# Mutations at the interface of a minibinder and GlcG

A serine stood out at the binding site on the bacterial protein GlcG: it was the only polar residue in a loop segment otherwise made of isoleucine, leucine, valine and proline. A 63-residue minibinder laid two helices across this loop and its surroundings.

GlcG target sequence: MSITLEQAQTVVTAALAHGTEQGFNPLTVAVLDPGGALVALARQDGSGNLRPDLAVAKAYGVLALGMTNRAIAARAADSPEFFTSVATLAGGRILSVPGGVFVRDGDGRLLGAVGVTGDASLNDEAAAVAGIRAAGLVPVTGAE

Starting binder sequence: SKLSEEEKEYYEFMADVLEEEIKNTKNALKTRKFKSDEEKGDFEDELENLEKQYKQIKKILDN

Predicted structure:
């Protein structure tokens, strides 16, 4: 019950296309399976060399904590120390900003997560949502 | 309790991430045409959240 490579490639392509269409700064997109393993990643020309790690961290954080990225960001605004030990255990792969989005199928099963970085966090999230929907899958951001 | 070196490095990393995110969000608020007042409000709320996180982390790092 994991996102397939074909689905992940569709997500990547469509998320990047969304960013280009909307005029966003260069994006990096990462797709992880439910266990947090990397399935696909693409870094647009001009997206910096740290961006793959950031994209992975956005996706990994929602999977590791079982929390939407918006919930993570809200909790971090109140109590950043809550995340310190968990982020250390995760090897730094938790970011408390939007851009990490759960991927579910039509039956509600968790297939993985997508992380996007490169523009403002809400623009990053919108690109992730667009990519997931283009693959025929269900994005979960916490705004639904 | 006193931060470990690893914890301090994570906070420094997050402060850098937050600086960039604050910059990007401010730029979006100045330059982008939003589709609705609600969309713009979401960006304003995000900026407030980012700045609150940043202030707390800087306070932790500066003692």
């Amino acid at each position: 019950m994991s996102i397939t490579l074909e689905q992940a490639q569709t997500v990547v392509t469509a998320a990047l296309a969304h960013g280009t269409e909307q005029g966003f700064n260069p994006l990096t997109v990462a797709v992880l399976d439910p266990g947090g393993a990397l399935v696909a990643l693409a870094r647009q020309d001009g997206s910096g060399n740290l961006r793959p790690d950031l994209a992975v961290a956005k996706a990994y954080g929602v999977l590791a904590l079982g929390m939407t990225n918006r919930a993570i960001a809200a909790r971090a605004a109140d109590s950043p120390e809550f995340f310190t030990s968990v982020a250390t255990l995760a090897g730094g792969r938790i970011l408390s900003v939007p851009g990490g989005v759960f991927v579910r199928d039509g039956d509600g099963r968790l297939l993985g997560a997508v992380g996007v970085t490169g523009d403002a966090s809400l623009n990053d999230e919108a690109a992730a949502v667009a990519g997931i929907r283009a693959a025929g899958l269900v994005p979960v951001t916490g705004a639904e | 309790s006193k931060l470990s070196e690893e914890e301090k490095e994570y906070y420094e990393f997050m402060a850098d991430v937050l600086e960039e995110e604050i910059k990007n969000t401010k730029n979006a608020l100045k330059t982008r045409k939003f589709k609705s007042d609600e969309e713009k409000g979401d960006f304003e709320d995000e900026l407030e959240n980012l700045e609150k996180q940043y202030k707390q982390i800087k306070k932790i790092l500066d003692n």

All structures were modelled, and all effects on binding were predicted from those models rather than measured. Each step mutated the working design, meaning the best design up to that point, and was compared with it.

## Helix 2 and the connecting loop

The first step, Q56N, left predicted binding about the same and was not kept. The shorter asparagine preserved the hydrogen bond to the backbone of target Ala77 but no longer rested against Pro80, suggesting that this packing contributed little.

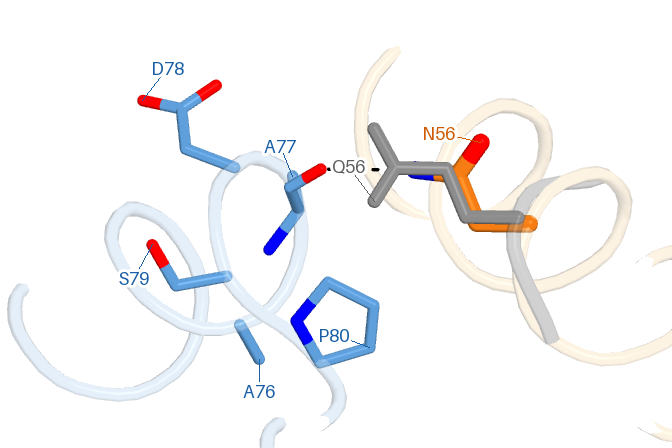
Q56N beside target Ala77, Asp78 and Pro80, with the old side chain in gray, the new one in orange and target residues in blue. In every panel, a dashed line is a polar contact in that particular model; the text follows the consensus of the predictions, so the two can differ.

I60M was neutral in silico and was also set aside. Methionine settled against target Pro80, which isoleucine had only grazed, but the closer contact brought no evident benefit.

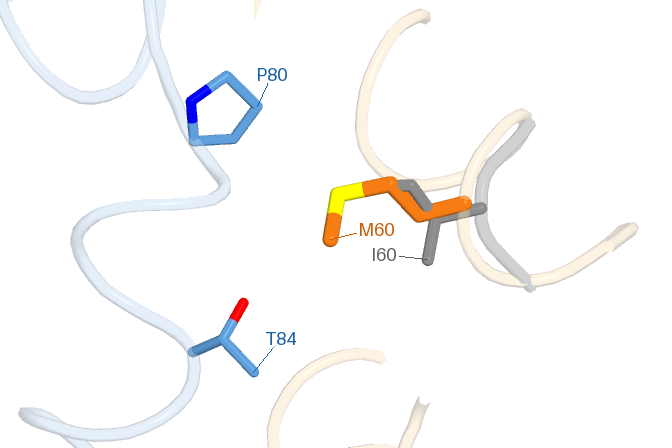
I60M near target Pro80 and Thr84.

R32N+D42L produced no appreciable predicted change, so the starting sequence remained the working design. In the binder's loop, Arg32 had hydrogen-bonded to the backbone of target Gln22, lain against Phe24 and formed a salt bridge with Asp119. Asparagine kept none of these, which suggested that they were dispensable. Binder position 42 only skimmed target Leu122 with either side chain.

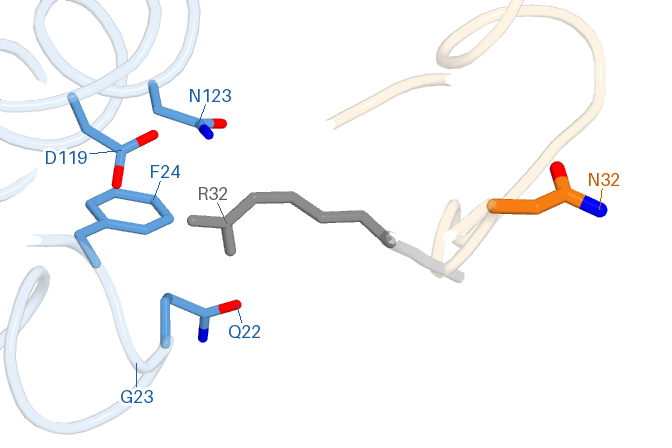
R32N near target Gln22, Phe24 and Asp119.

## The target-facing side of helix 1

E20R+E21K caused a large predicted loss and was discarded. Binder Glu20 had formed a salt bridge with target Arg51, while Glu21 had hydrogen-bonded to target Ser121. The variant could not be placed reliably, leaving its contacts unknown. Repulsion near Arg51 was a plausible cause, although the two charge reversals were not separated.

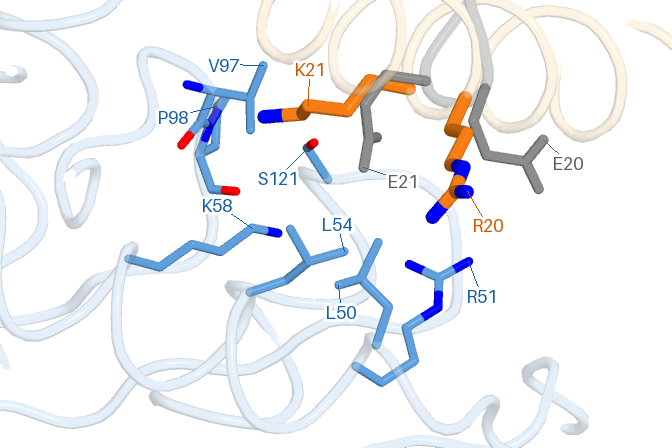
E20R+E21K laid onto the earlier design's pose, near target Arg51, Lys58 and Ser121.

Y10F+D42S underperformed in silico and was dropped. Binder Tyr10 had packed against target Ala87 and Gly92 and hydrogen-bonded to the backbone of Ile94. Phenylalanine extended the packing to target Phe83 and Thr84 but lacked the hydroxyl for that bond, and binder Met14 shifted from target Leu95 to Phe83. Because binder position 42 remained marginal, the missing hydroxyl was the likelier cause.

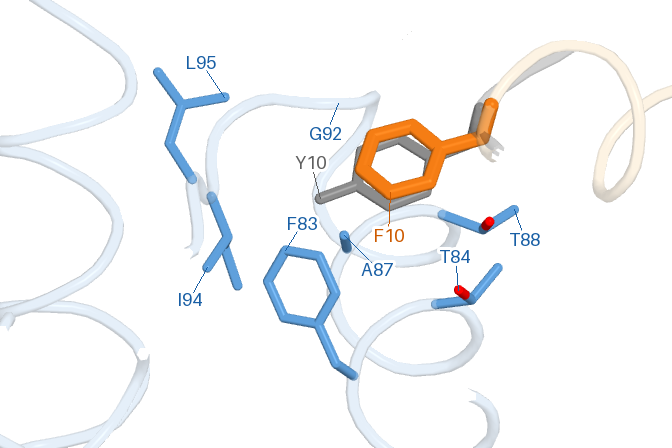
Y10F among target Phe83, Thr84, Ala87, Gly92 and Ile94.

## Around target Val97, Ser121 and Leu122

L50M made little difference to predicted binding and was not retained. On helix 2, methionine packed against target Val97, which leucine had scarcely reached. As at binder position 60, more hydrophobic contact did not in itself make a better design.

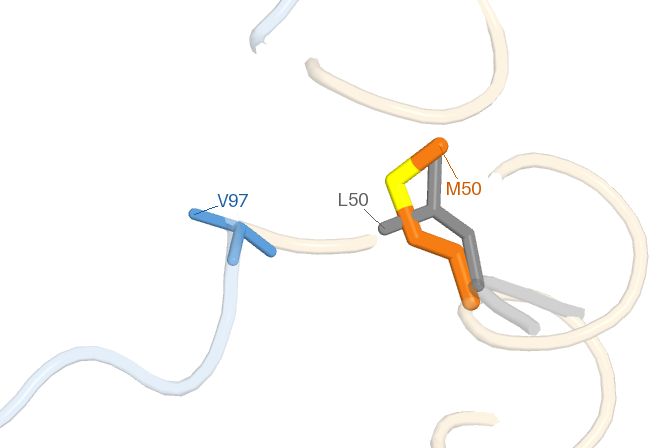
L50M beside target Val97.

E46R+I57F was predicted to impair binding severely and was rejected. Like the original glutamate, binder Arg46 lay against target Pro98 and Leu122. It added a hydrogen bond to Ser121 but brought a positive charge close to target Arg70. Binder Phe57 gained packing on target Pro80, while binder Glu6 lost its packing on target Thr88. Charge repulsion offered the simplest explanation, though the bulky phenylalanine could have contributed.

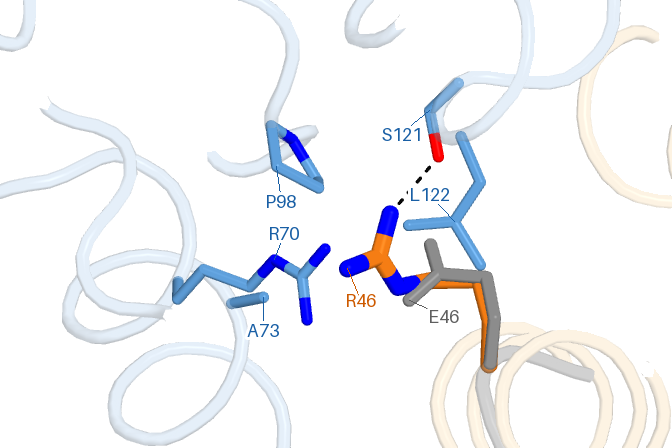
E46R near target Arg70, Pro98, Ser121 and Leu122.

F43R gave a predicted loss, leaving the working design unchanged. The phenylalanine on helix 2 had covered target Leu122 and Asn123. Arginine still packed against Leu122 but met Asn123 through a hydrogen bond instead. A flexible, charged chain appeared to be a poor substitute for a flat ring on this surface.

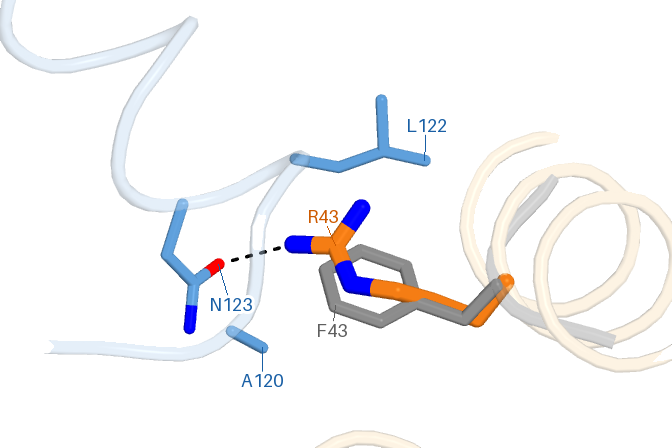
F43R beside target Ala120, Leu122 and Asn123.

E21D was predicted to improve binding and was adopted into the working design. Aspartate kept the hydrogen bonds from helix 1 to the backbone and side chain of target Ser121 and now also packed against that residue. The close approach to negatively charged target Asp124 disappeared. Removing one methylene thus probably relieved repulsion while preserving the useful bonds.

Binder Arg32 also traded target Phe24 and Asp119 for Asn123, but the same shift had accompanied neutral and unfavorable steps and was unlikely to explain the gain.

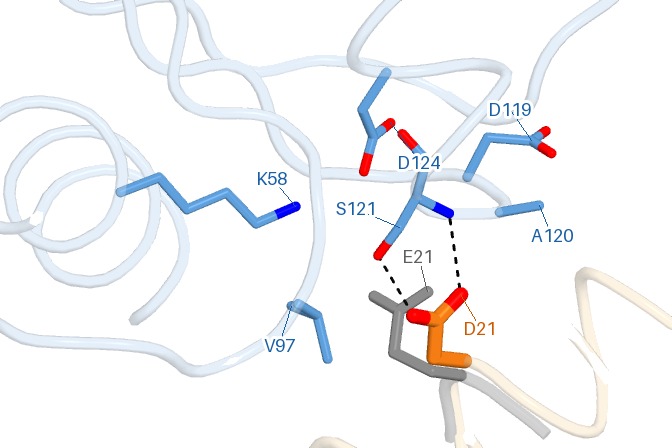
E21D near target Ala120, Ser121 and Asp124.

E6G+F43L underperformed by a wide margin in silico and was not kept. Glycine gave up most of the contact between binder Glu6 and target Thr88, and binder Leu43 reached target Leu122 but not Asn123. Both mutations removed packing, and glycine may also have loosened helix 1, so neither could be singled out.

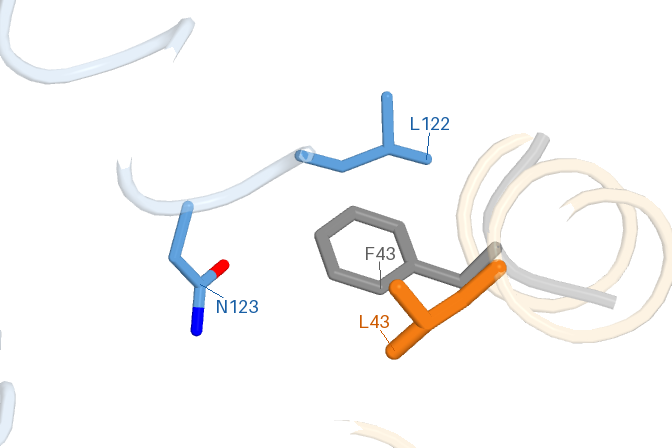
F43L beside target Leu122 and Asn123.

## The Ser96 loop and neighboring target helices

E7K+Q53Y left predicted binding essentially unchanged and was not carried forward. Binder Lys7 stayed on target Thr84 and added packing and a hydrogen bond with Ser85. Binder Tyr53 lost the glutamine's hydrogen bonds to target Ser96 but spread across Ala76, Ala77, Pro80 and Ser96. The new contacts may have offset the lost bonds.

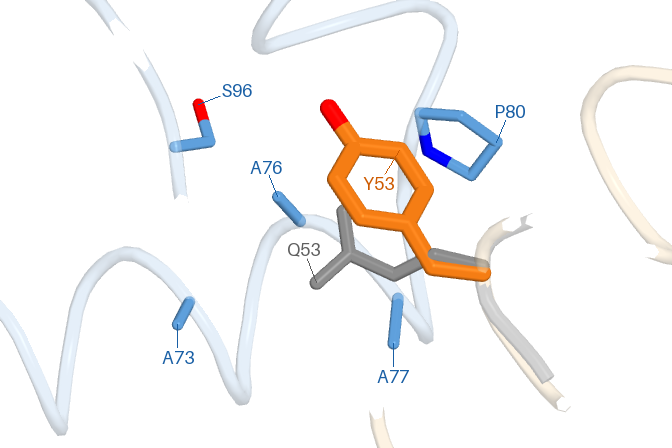
Q53Y among target Ala76, Ala77, Pro80 and Ser96.

M14F+Q53E was predicted to destabilize the complex and was discarded. Binder Phe14 kept the methionine's contacts with target Leu95 and Ser96 and also reached Val97. Binder Glu53 still bonded to the side chain of target Ser96 but lost its backbone, along with packing on Ala76 and Ala77. Elsewhere, binder Phe13 and Leu50 lost their packing on the target loop. Crowding by the new ring, or loss of glutamine's hydrogen-bond donor, could have accounted for the result.

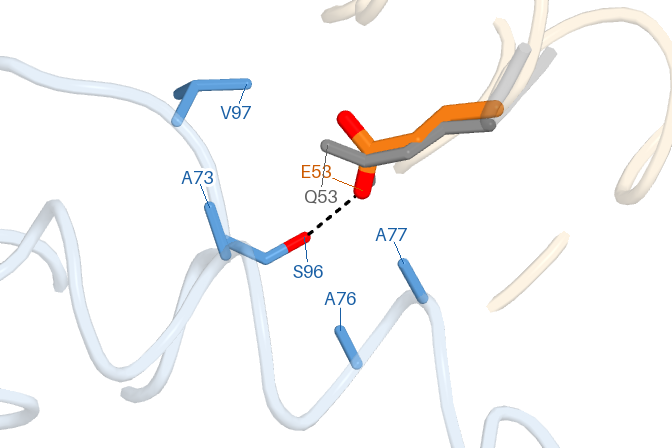
Q53E near target Ala76, Ala77 and Ser96.

F13V+F43I led to a predicted loss and was dropped. Binder Phe13 had rested on target Leu54 and Leu95, whereas valine only brushed Leu54. Binder Ile43 likewise made only glancing contact with target Leu122. The smaller, branched side chains seemed unable to fill either site, even though binder Val17 picked up packing on target Leu54.

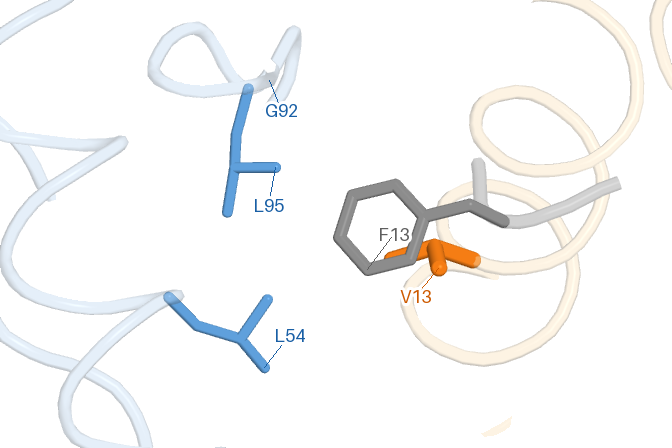
F13V near target Leu54, Gly92 and Leu95.

Y11F+L18Q brought a large predicted loss and was rejected. Binder Phe11 lost the tyrosine's hydrogen bond to target Thr84 but packed against Thr84 and Pro80. Binder position 18 had only slight contact with the target loop before and after. These modest changes did not explain the size of the effect. A polar glutamine may have disturbed the binder's own hydrophobic packing.

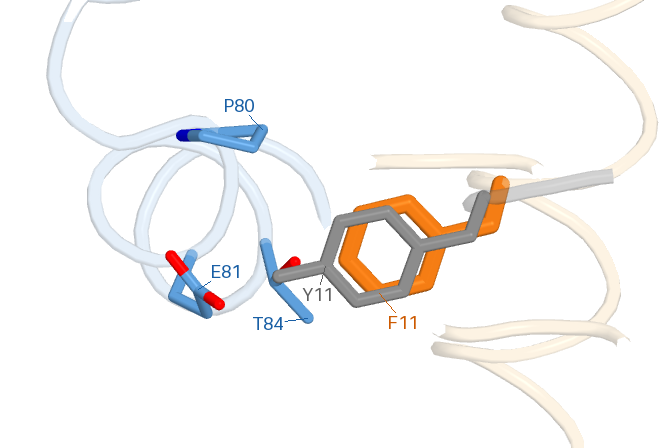
Y11F beside target Pro80, Glu81 and Thr84.

M14N+F43Y outperformed the working design in silico, and both mutations were carried forward alongside E21D. Binder Asn14 exchanged the methionine's packing on target Leu95 and Ser96 for a hydrogen bond to Ser96. Binder Tyr43 kept a ring against target Leu122 and added hydrogen bonds to the backbones of Leu122 and Asn123 and to the Asn123 side chain. Nearby, binder Glu7 gained a hydrogen bond to target Ser85, and binder Tyr10 gained packing on target Phe83.

Tyrosine plausibly suited position 43 because it offered polar bonds while retaining the ring that arginine, leucine and isoleucine lacked. Neither mutation was tested alone, however, so the gain belonged to the pair.

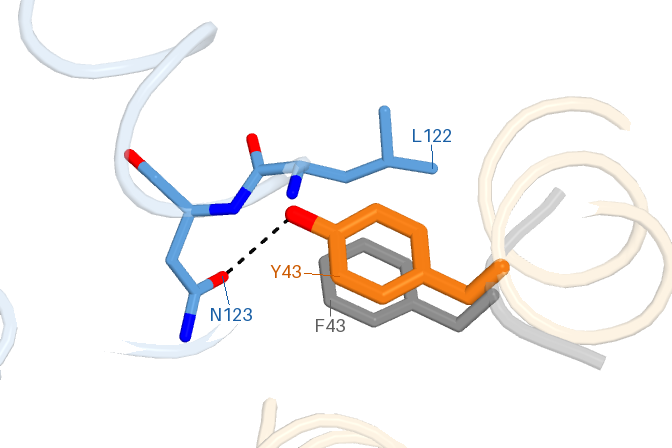
F43Y beside target Leu122 and Asn123.

## The charged rim of the site

N27R+E46H had no clear effect on predicted binding and was not adopted. Binder Arg27 just reached target Asn25, where asparagine had made no lasting contact. Binder His46 kept the packing on target Pro98 and Leu122 and hydrogen-bonded to Ser121, as Arg46 had done. Tolerance of the largely uncharged histidine supported the idea that arginine's charge had been the earlier problem.

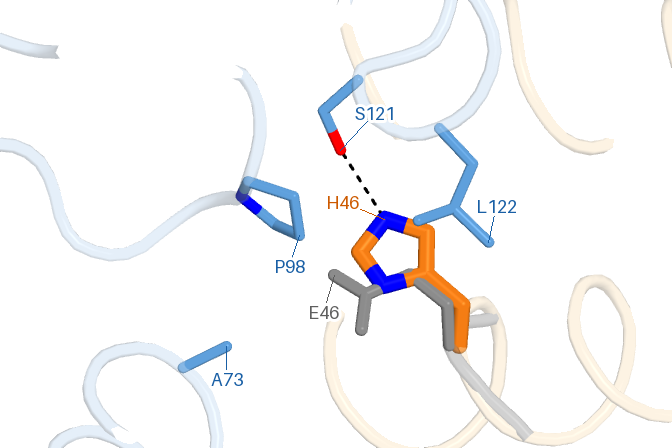
E46H near target Pro98, Ser121 and Leu122.

D42E+I60M was predicted to impair binding, and the working design stood. Binder Asp42 by now formed a salt bridge with target Arg70, which glutamate preserved. Binder Ile60 lay against target Pro80 and Glu81, but methionine held only Glu81. The recently gained contacts of helix 1 with target Ser85 and Phe83 also disappeared. Since I60M had been neutral in the starting design, either its changed surroundings or the longer acid at position 42 could have been responsible.

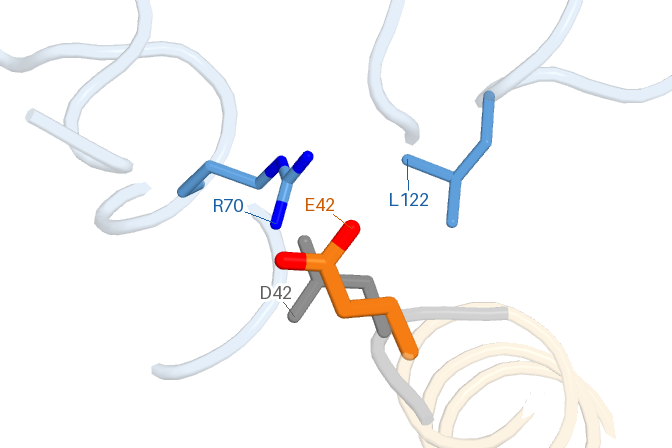
D42E near target Arg70 and Leu122.

E20M+K52L performed on a par with the working design in silico and was not kept. Binder position 20 lost its salt bridge to target Arg51, and position 52 lost its salt bridge to target Asp78 and most of its contact with Ala77. These ion pairs apparently added little, as is common where water competes for the charges.

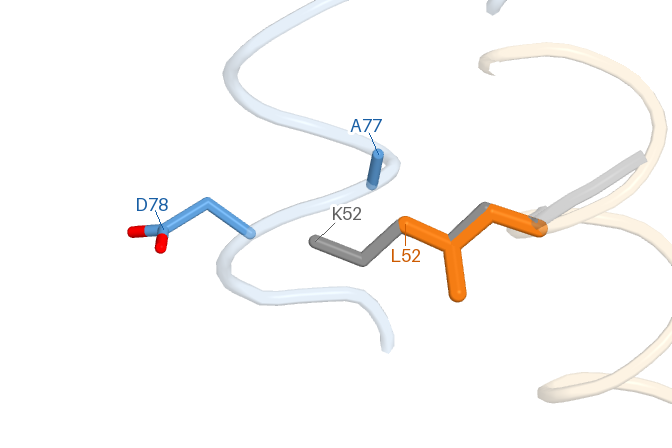
K52L near target Ala77 and Asp78.

## The interface as a whole

The best design was M14N+E21D+F43Y. It showed a large predicted gain over the starting binder, and its interface was modelled with confidence.

Final binder sequence: SKLSEEEKEYYEFNADVLEEDIKNTKNALKTRKFKSDEEKGDYEDELENLEKQYKQIKKILDN

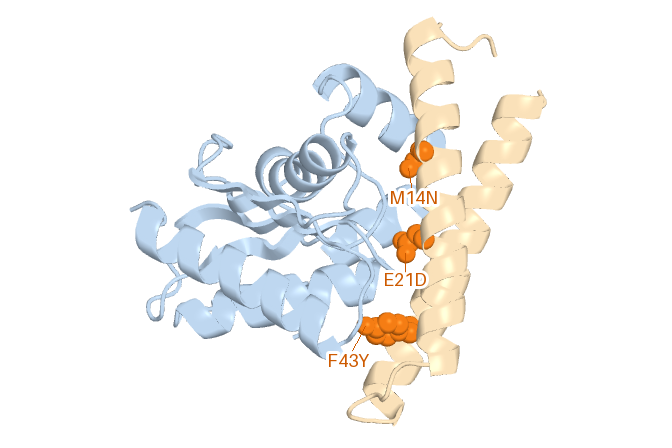
The final complex, with GlcG in pale blue, the binder in pale orange and the side chains changed by M14N+E21D+F43Y as orange spheres.

The predictions favored a binder that combined aromatic packing with hydrogen bonds to the target's backbone and serines. The clearest preferences lay along target Ser121 to Asp124, where binder position 21 did best with a short aspartate and position 43 with an aromatic ring. The best combination paired Tyr43 with a small, polar Asn14 facing target Ser96.

Paired mutations gave more tentative support for keeping the binder's tyrosines at positions 10 and 11, a large hydrophobic residue at 13 over target Leu54 and Leu95, leucine at 18, and glutamine or tyrosine at 53. Binder Arg32 and the salt bridges from positions 20 and 52 appeared replaceable, and extra methionine packing offered no advantage. The predictions argued against making positions 20 and 21 both positive, placing a positive charge at 46 beside target Arg70, and trading the aromatic rings at 13 and 43 for smaller aliphatic side chains.